Fitting a minibinder to a Panagrolaimus BTB domain-containing protein

An exposed patch of aromatic and aliphatic side chains, bordered by charges, poses a chemical problem: a binder must cover the greasy surface without burying polar groups that have no partner. Here the patch belongs to a BTB domain-containing protein from Panagrolaimus, and a 72-residue minibinder meets it with two helices. All structures and outcomes here are computed predictions, plausible but unverified by measurement.

Target: MFESNMKEAKENQMFITDFSHEIVEAAIKLCYHQNLTPSTLSVDNKMLLLLFFDKYDIQHPKEYIENLLIKEITSLNVCKLSNCAVVTNAKNLRQHCSNFLQQCLKAFVPISDFDNLDKDFAVHLLKNSFHHVSKTI

Starting binder: NKSEEEEELAELLFMILEELLEVIKEGKGSEKDGIVQLLNVIRKLVRGLEDEEVKKKFEKKADEIFEIIKKQ

Backbone model:
Amino acid sequence: MFESNMKEAKENQMFITDFSHEIVEAAIKLCYHQNLTPSTLSVDNKMLLLLFFDKYDIQHPKEYIENLLIKEITSLNVCKLSNCAVVTNAKNLRQHCSNFLQQCLKAFVPISDFDNLDKDFAVHLLKNSFHHVSKTI
Amino acid sequence: NKSEEEEELAELLFMILEELLEVIKEGKGSEKDGIVQLLNVIRKLVRGLEDEEVKKKFEKKADEIFEIIKKQ
């Protein structure tokens, strides 16, 4: 009984220490104050906020950050954003990243860190980009 | 089923190689860097397959594409 309570306390501290005080403070401010300037946060910090809101199952701020990230997709960050969308189950961001990547592939535009893309995501991306899935209707 | 999934993946990757070969033969040099990058991603996916005959066929086709790129 006492050991179980101590384990829970350690796990809660690990969850808290997974995110910096700056990220936790920004997350709380987003939950209660919409006057934060989220557009000035780095893409990396926005991805950390997305992870935070997914981990604690806070959907409205999660969708808000997801929509901000969609506006910041570039050929330099799209693979990192795609991997983040997979891990966080951010389906709207995932779809926008997939669409962006498909256009890059059709134009043979070089994509930064393309070889680091999540394997399953990459396979589905290739299927959709080269129309092999559409043959099955 | 891993074997069925690997066959489907191999089929997809070779179809993409054939499309890349067509693009390269048309002489659209501006796509060169994107094609090389895509070939390298496909190579990484092929390395994850267990079928050594598939891997050998891939390298042969990829070498053909790279040789055409070098001549451009």
């Amino acid at each position: 009984m006492f050991e179980s309570n101590m384990k829970e306390a350690k796990e809660n501290q690990m969850f808290i220490t997974d995110f910096s005080h700056e990220i936790v403070e920004a997350a709380i401010k987003l939950c209660y104050h919409q006057n934060l300037t989220p557009s000035t946060l780095s893409v990396d910090n926005k991805m950390l906020l997305l992870l935070f809101f997914d981990k604690y199952d806070i959907q409205h701020p999660k969708e808000y950050i997801e929509n901000l990230l969609i506006k910041e997709i570039t050929s330099l960050n799209v693979c990192k954003l795609s991997n983040c969308a997979v891990v966080t189950n951010a389906k709207n961001l995932r779809q926008h990243c997939s669409n962006f990547l498909q256009q890059c592939l059709k134009a043979f535009v070089p994509i930064s860190d393309f070889d680091n893309l999540d394997k399953d995501f990459a396979v589905h991306l290739l299927k959709n980009s080269f129309h092999h899935v559409s043959k099955t209707i | 089923n891993k074997s069925e999934e690997e066959e489907e993946l191999a089929e997809l990757l070779f179809m993409i190689l054939e499309e890349l070969l067509e693009v390269i033969k048309e002489g659209k040099g501006s796509e060169k860097d994107g094609i090389v990058q895509l070939l390298n991603v496909i190579r990484k996916l092929v390395r994850g397959l267990e079928d050594e005959e598939v891997k050998k066929k891939f390298e042969k086709k990829a070498d053909e594409i790279f040789e055409i790129i070098k001549k451009q």

Each mutant is made from the incumbent, the best design so far, and compared with it. Edits always name binder residues.

If the I16R+L45Y mutant were made, would it lose its grip? Prediction: Yes, its grip loosens greatly. In the incumbent, I16 on helix 1 rests against target L126 and F130, and L45 on helix 2 against target K119 and V123. The mutant has no reliable docked arrangement. Either the new charge or the bulky ring could be responsible.

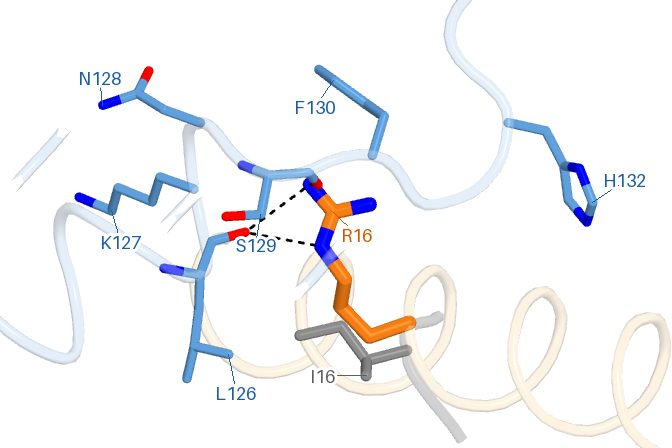
I16R near target L126 and F130, with the old side chain gray, the new one orange and target residues blue. Only one of the repeated predictions is pictured each time, with dashes for its possible hydrogen bonds; the text goes by what most predictions agree on, which may be fewer bonds.

How does V41Q+L45I compare with the incumbent in affinity? Prediction: It falls far short. V41, on helix 2, touches target F114 and D115, but the model cannot place the mutant with confidence. A polar amide may suit F114 poorly, or earlier branching at 45 may spoil the fit.

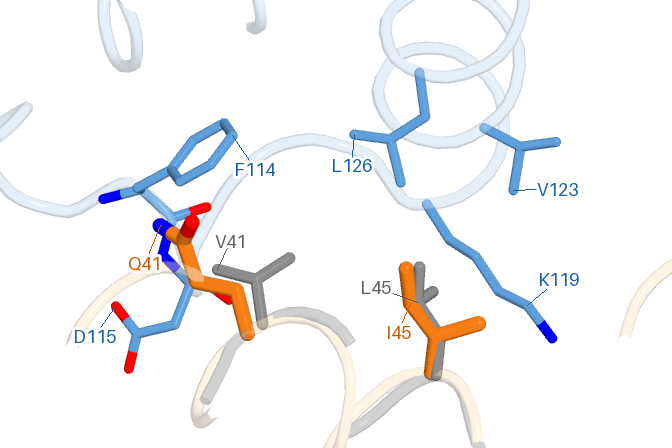
V41Q+L45I laid onto the earlier design's pose, near target F114, D115, K119 and V123.

What is the net effect of I16N+E19N on binding? Prediction: A large loss. N16 still touches target L126 and F130, and N19 keeps the helix 1 glutamate's contact with F130, though binder V41 loses target D115. Small amides probably cover these hydrophobic residues poorly even while touching them.

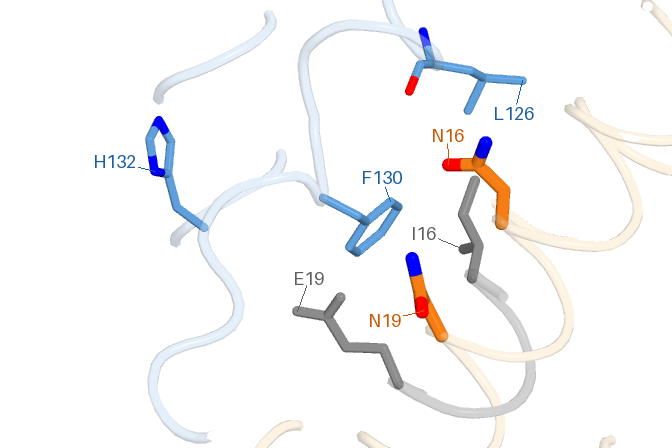
I16N+E19N beside target L126 and F130.

True or false: G34E+I35V favors binding. Prediction: False; it strongly disfavors binding. On helix 2, G34 only grazes target F108 and P110, whereas E34 lies against F108. The shorter V35 gives up isoleucine's hold on that ring. Binder E19 and L20 also lose target F130 and F108, respectively. Trading hydrocarbon for carboxylate beside F108 is a plausible cause.

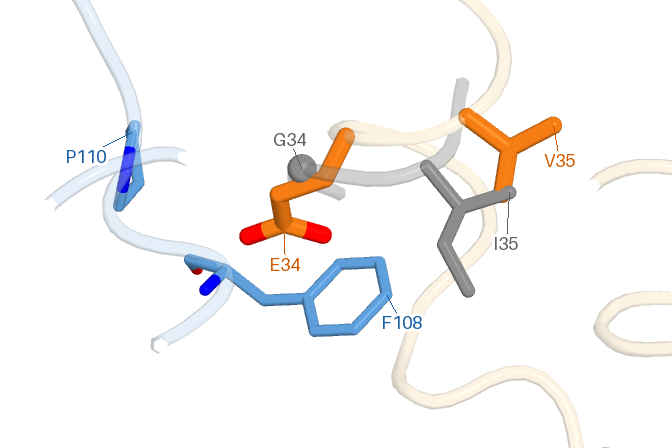
G34E+I35V beside target F108 and P110.

Would E31K+D33E weaken the binder's hold? Prediction: No, its hold tightens. On helix 2, K31 touches target F108 as E31 does, while the longer E33 settles against target P110, which D33 hardly reaches. Extra reach or altered charge may help, but neither edit is tested alone. Both are carried forward in the new incumbent.

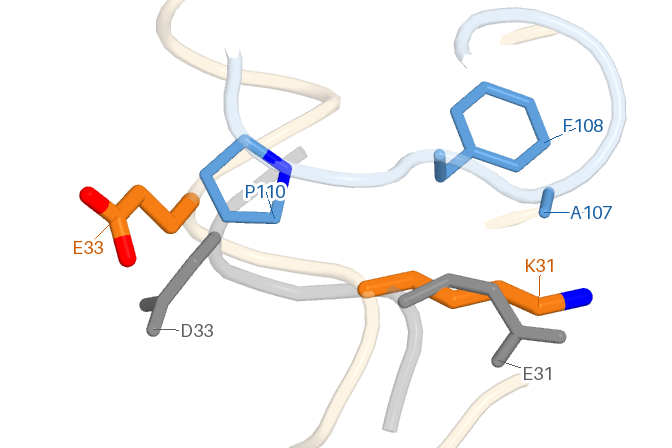
E31K+D33E near target F108 and P110.

Where does E33Y+L45M stand against the incumbent in affinity? Prediction: It matches it closely. Y33 largely loses the contact with target P110. M45 keeps target V123 and exchanges K119 for A122 and L126, while binder K44 loses its hydrogen bond to the backbone of target D115. Gains and losses may cancel, and neither edit is kept.

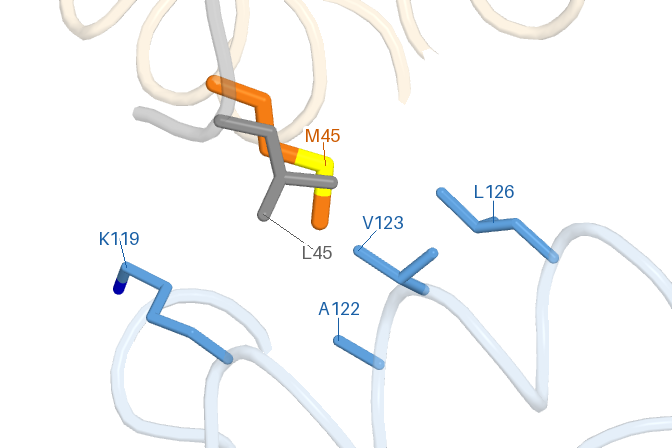
L45M among target K119, A122, V123 and L126.

What does L12F do to binding overall? Prediction: There is essentially no net effect. L12, on helix 1, lies against target L126 and K127; phenylalanine keeps both and adds F130. The position appears to have room for a ring without profiting from it, so leucine stays.

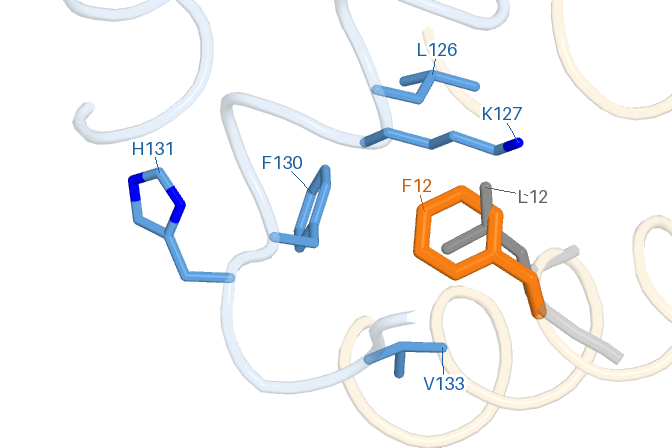
L12F beside target L126, K127 and F130.

True or false: L20F would promote binding. Prediction: False; it disfavors binding. At this helix 1 position both side chains meet target F108, and in the mutant binder L38 gains target L105 and F108. The contacts do not explain the loss, though the rigid ring may fit awkwardly.

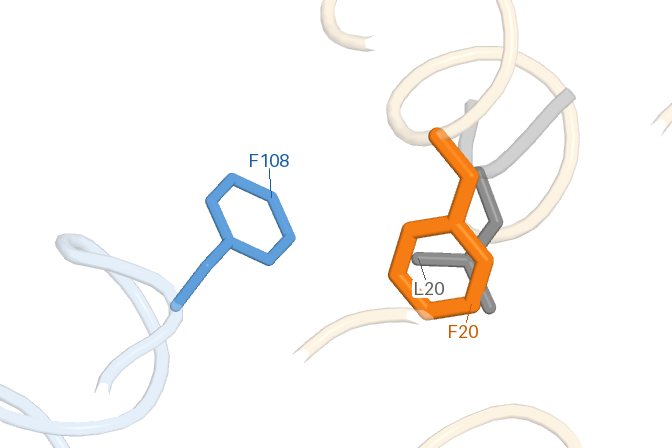
L20F next to target F108.

If I16L were made, would the grip slacken? Prediction: Yes, and by a wide margin. Leucine keeps target L126 but loses F130, and binder E19 loses F130 too. Since the two side chains are isomers, this lone edit suggests that position 16 needs isoleucine's shape as well as its hydrophobicity.

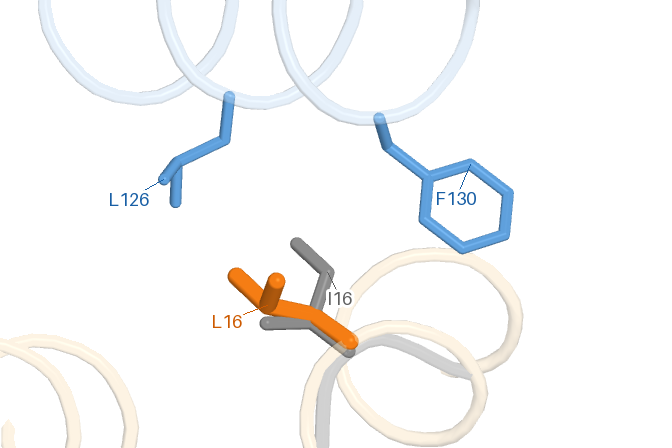
I16L beside target L126 and F130.

How does the affinity of E19D+L20M compare with the incumbent's? Prediction: The two are about level. The shorter D19 retreats from target F130, only brushing it and F108, while M20 preserves leucine's contact with F108. Binder L38 gains F108, and binder Q37 loses target F114. Flexible methionine seems tolerable in this pairing, but the incumbent stays.

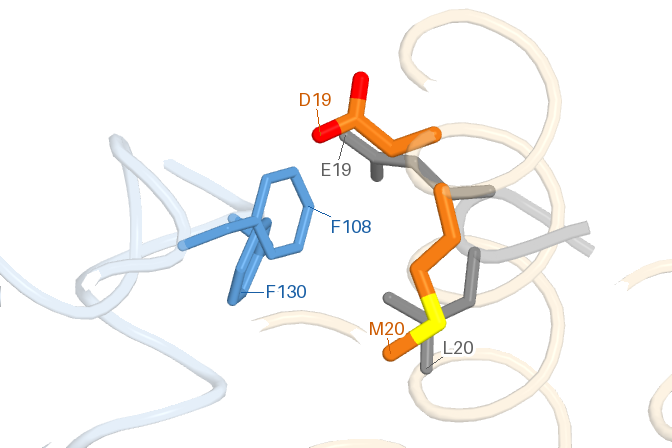
E19D+L20M near target F108 and F130.

On balance, how does L38V+I42K change binding? Prediction: It brings a large loss. On helix 2 of the incumbent, L38 contacts target F114 and F130, and I42 skims target L126. No dependable complex emerges for the mutant. Valine may leave a gap, or lysine may put a charge in hydrophobic surroundings.

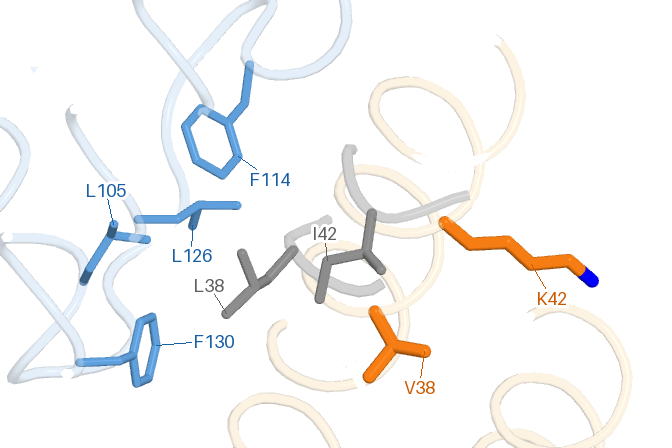
L38V+I42K laid onto the earlier design's pose, near target L105, F114, L126 and F130.

True or false: L12V+L38H helps binding. Prediction: False; it hurts binding greatly. The mutant's placement is too uncertain to assign contacts. Valine may fall short of target L126 and K127, and polar histidine may be ill suited to replace leucine beside target F114 and F130.

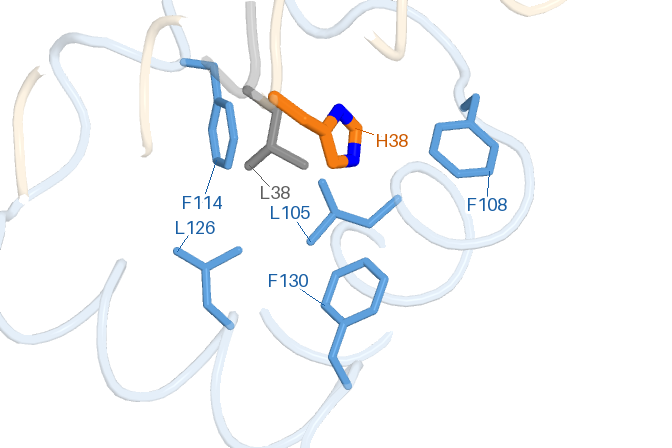
L38H among target L105, F108, F114, L126 and F130.

Would I16M+I35E lose grip on the target? Prediction: Yes, severely, with no trustworthy bound structure. The edits remove the isoleucines that meet target L126 and F130 on one side and F108 on the other. Methionine's different shape or a carboxylate beside F108 could each account for this.

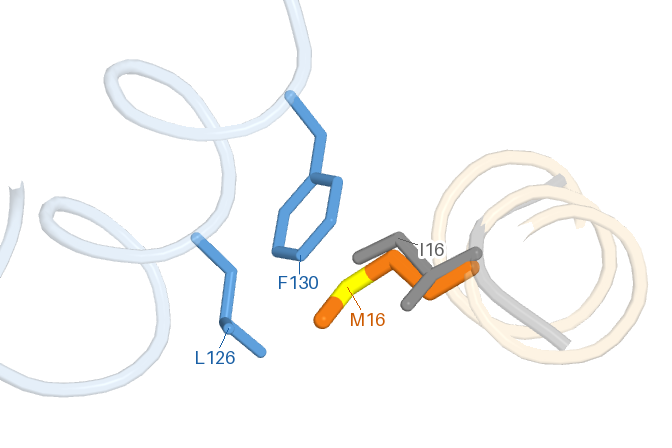
I16M laid onto the earlier design's pose, beside target L126 and F130.

How does L20A+E33L measure up in affinity? Prediction: It falls short of the incumbent. Alanine loses leucine's steady contact with target F108, while L33 stays on target P110. Binder L38 picks up F108, and binder Q37 loses target F114. Reduced cover on F108 may be the cost, though the edit at 33 could contribute.

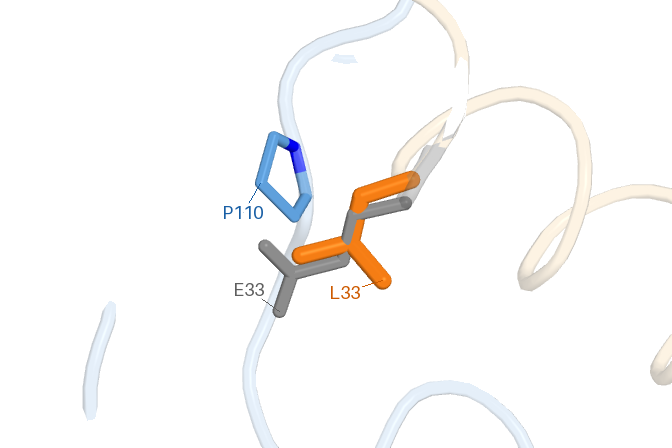
L20A+E33L, showing position 33 beside target P110.

What is the net effect on binding of L13Y+E19Y? Prediction: A gain. Where E19 touches only target F130, Y19 spans F108, F130 and V133. On the same helix, Y13 remains marginal, grazing target V123 as well as L126, and binder L9 loses V123. An aromatic ring across the hydrophobic patch is an appealing explanation, but E19Y is not tested alone. Both edits join the incumbent.

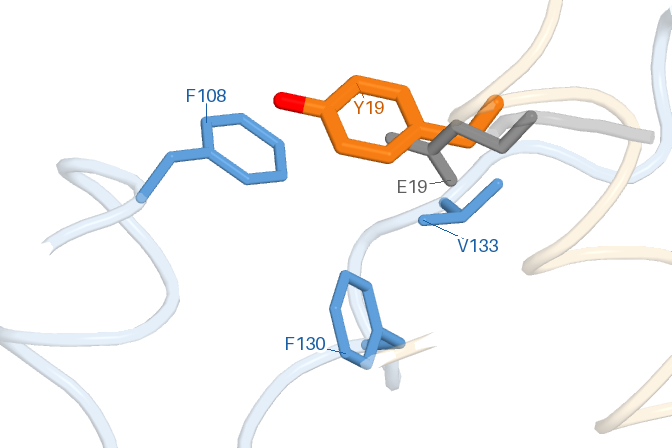
E19Y with target F108, F130 and V133.

True or false: E33I+L38F favors binding. Prediction: False; it works against binding. I33 keeps the contact with target P110. L38 touches only target F130 in this incumbent, whereas F38 also reaches L105, F108 and L126, and binder M15 gains F130. Added contacts do not explain a loss; the ring may crowd the site, or removing the glutamate may be costly.

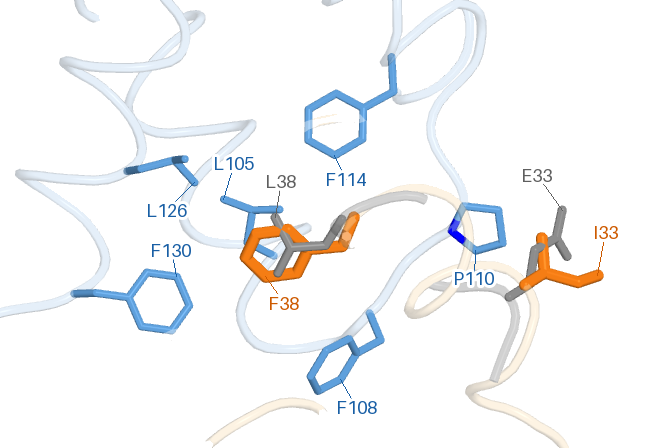
E33I+L38F among target L105, F108, P110, F114, L126 and F130.

With the two tyrosines in place, would L12F loosen the grip? Prediction: No, the grip stays about the same. F12 again adds target F130 to L126 and K127, while binder I16 loses L126. The ring may simply redistribute the packing, and L12 is retained.

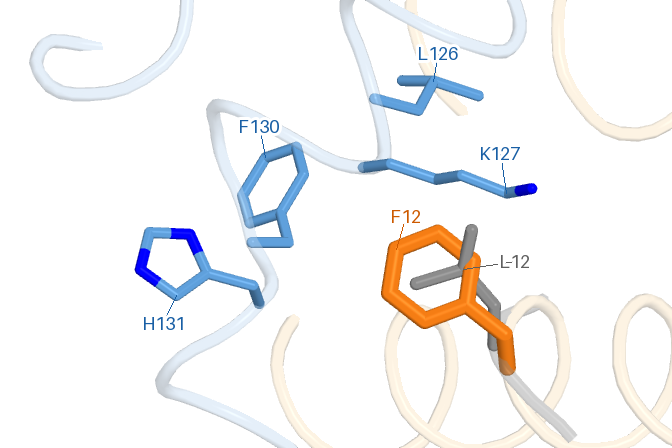
L12F, in the binder carrying Y13 and Y19, beside target L126, K127 and F130.

How does L38I compare with the incumbent in affinity? Prediction: It outperforms it. The side chain shifts from target F130 to L105 and F108, and binder Q37 gains a hydrogen bond to the backbone of target V109. Isoleucine's shape probably seats helix 2 better against that loop, since phenylalanine reaches L105 and F108 too, in a mutant that fares worse. The edit is kept.

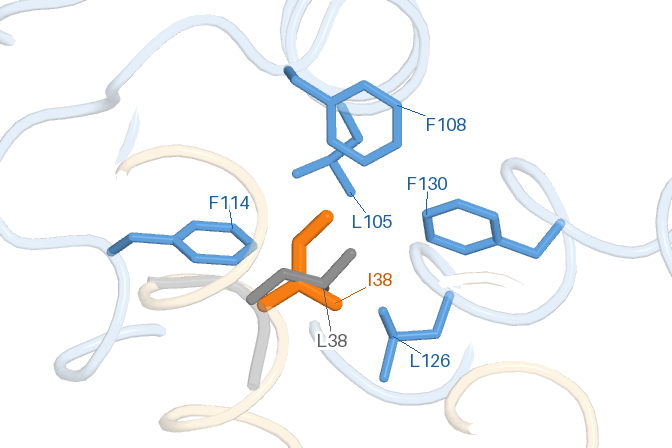
L38I among target L105, F108, F114, L126 and F130.

The best design overall is L13Y+E19Y+E31K+D33E+L38I, predicted to bind far better than the starting binder, with a confidently modelled interface.

Final binder: NKSEEEEELAELYFMILEYLLEVIKEGKGSKKEGIVQILNVIRKLVRGLEDEEVKKKFEKKADEIFEIIKKQ

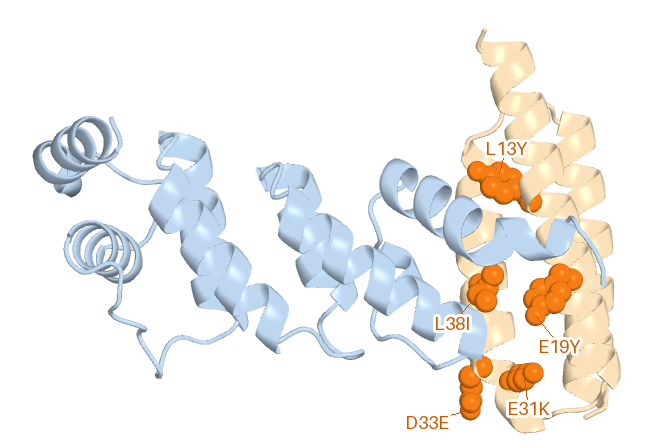
The whole final complex, with the target pale blue, the binder pale orange and side chains that differ from the start as orange spheres.

For this target, the predictions favor well-fitted hydrophobic cover over F108 and F130. On binder helix 1, that means isoleucine at 16 against target L126 and F130, a medium aliphatic side chain at 20 against F108, and tyrosine at 19 spanning both rings, a choice supported only together with Y13. Position 12 accepts leucine or phenylalanine.

On helix 2, they favor isoleucine at 38 against target L105 and F108, retention of I35, and the pair K31 and E33 beside target F108 and P110. Binder V41 and L45 cover target F114 and V123. The modelled hydrogen bonds run to the target backbone, from binder Q37 to V109 and I111 and from binder K44 to D115.

The predictions disfavor leucine at 16 and phenylalanine at 20. On the weaker evidence of paired edits, they also argue against polar or charged residues at 16, 34, 35, 38, 41 and 42, shorter side chains at 12, 20, 35 and 38, and a bulky ring at 38. Throughout, fit appears to matter more than added contact.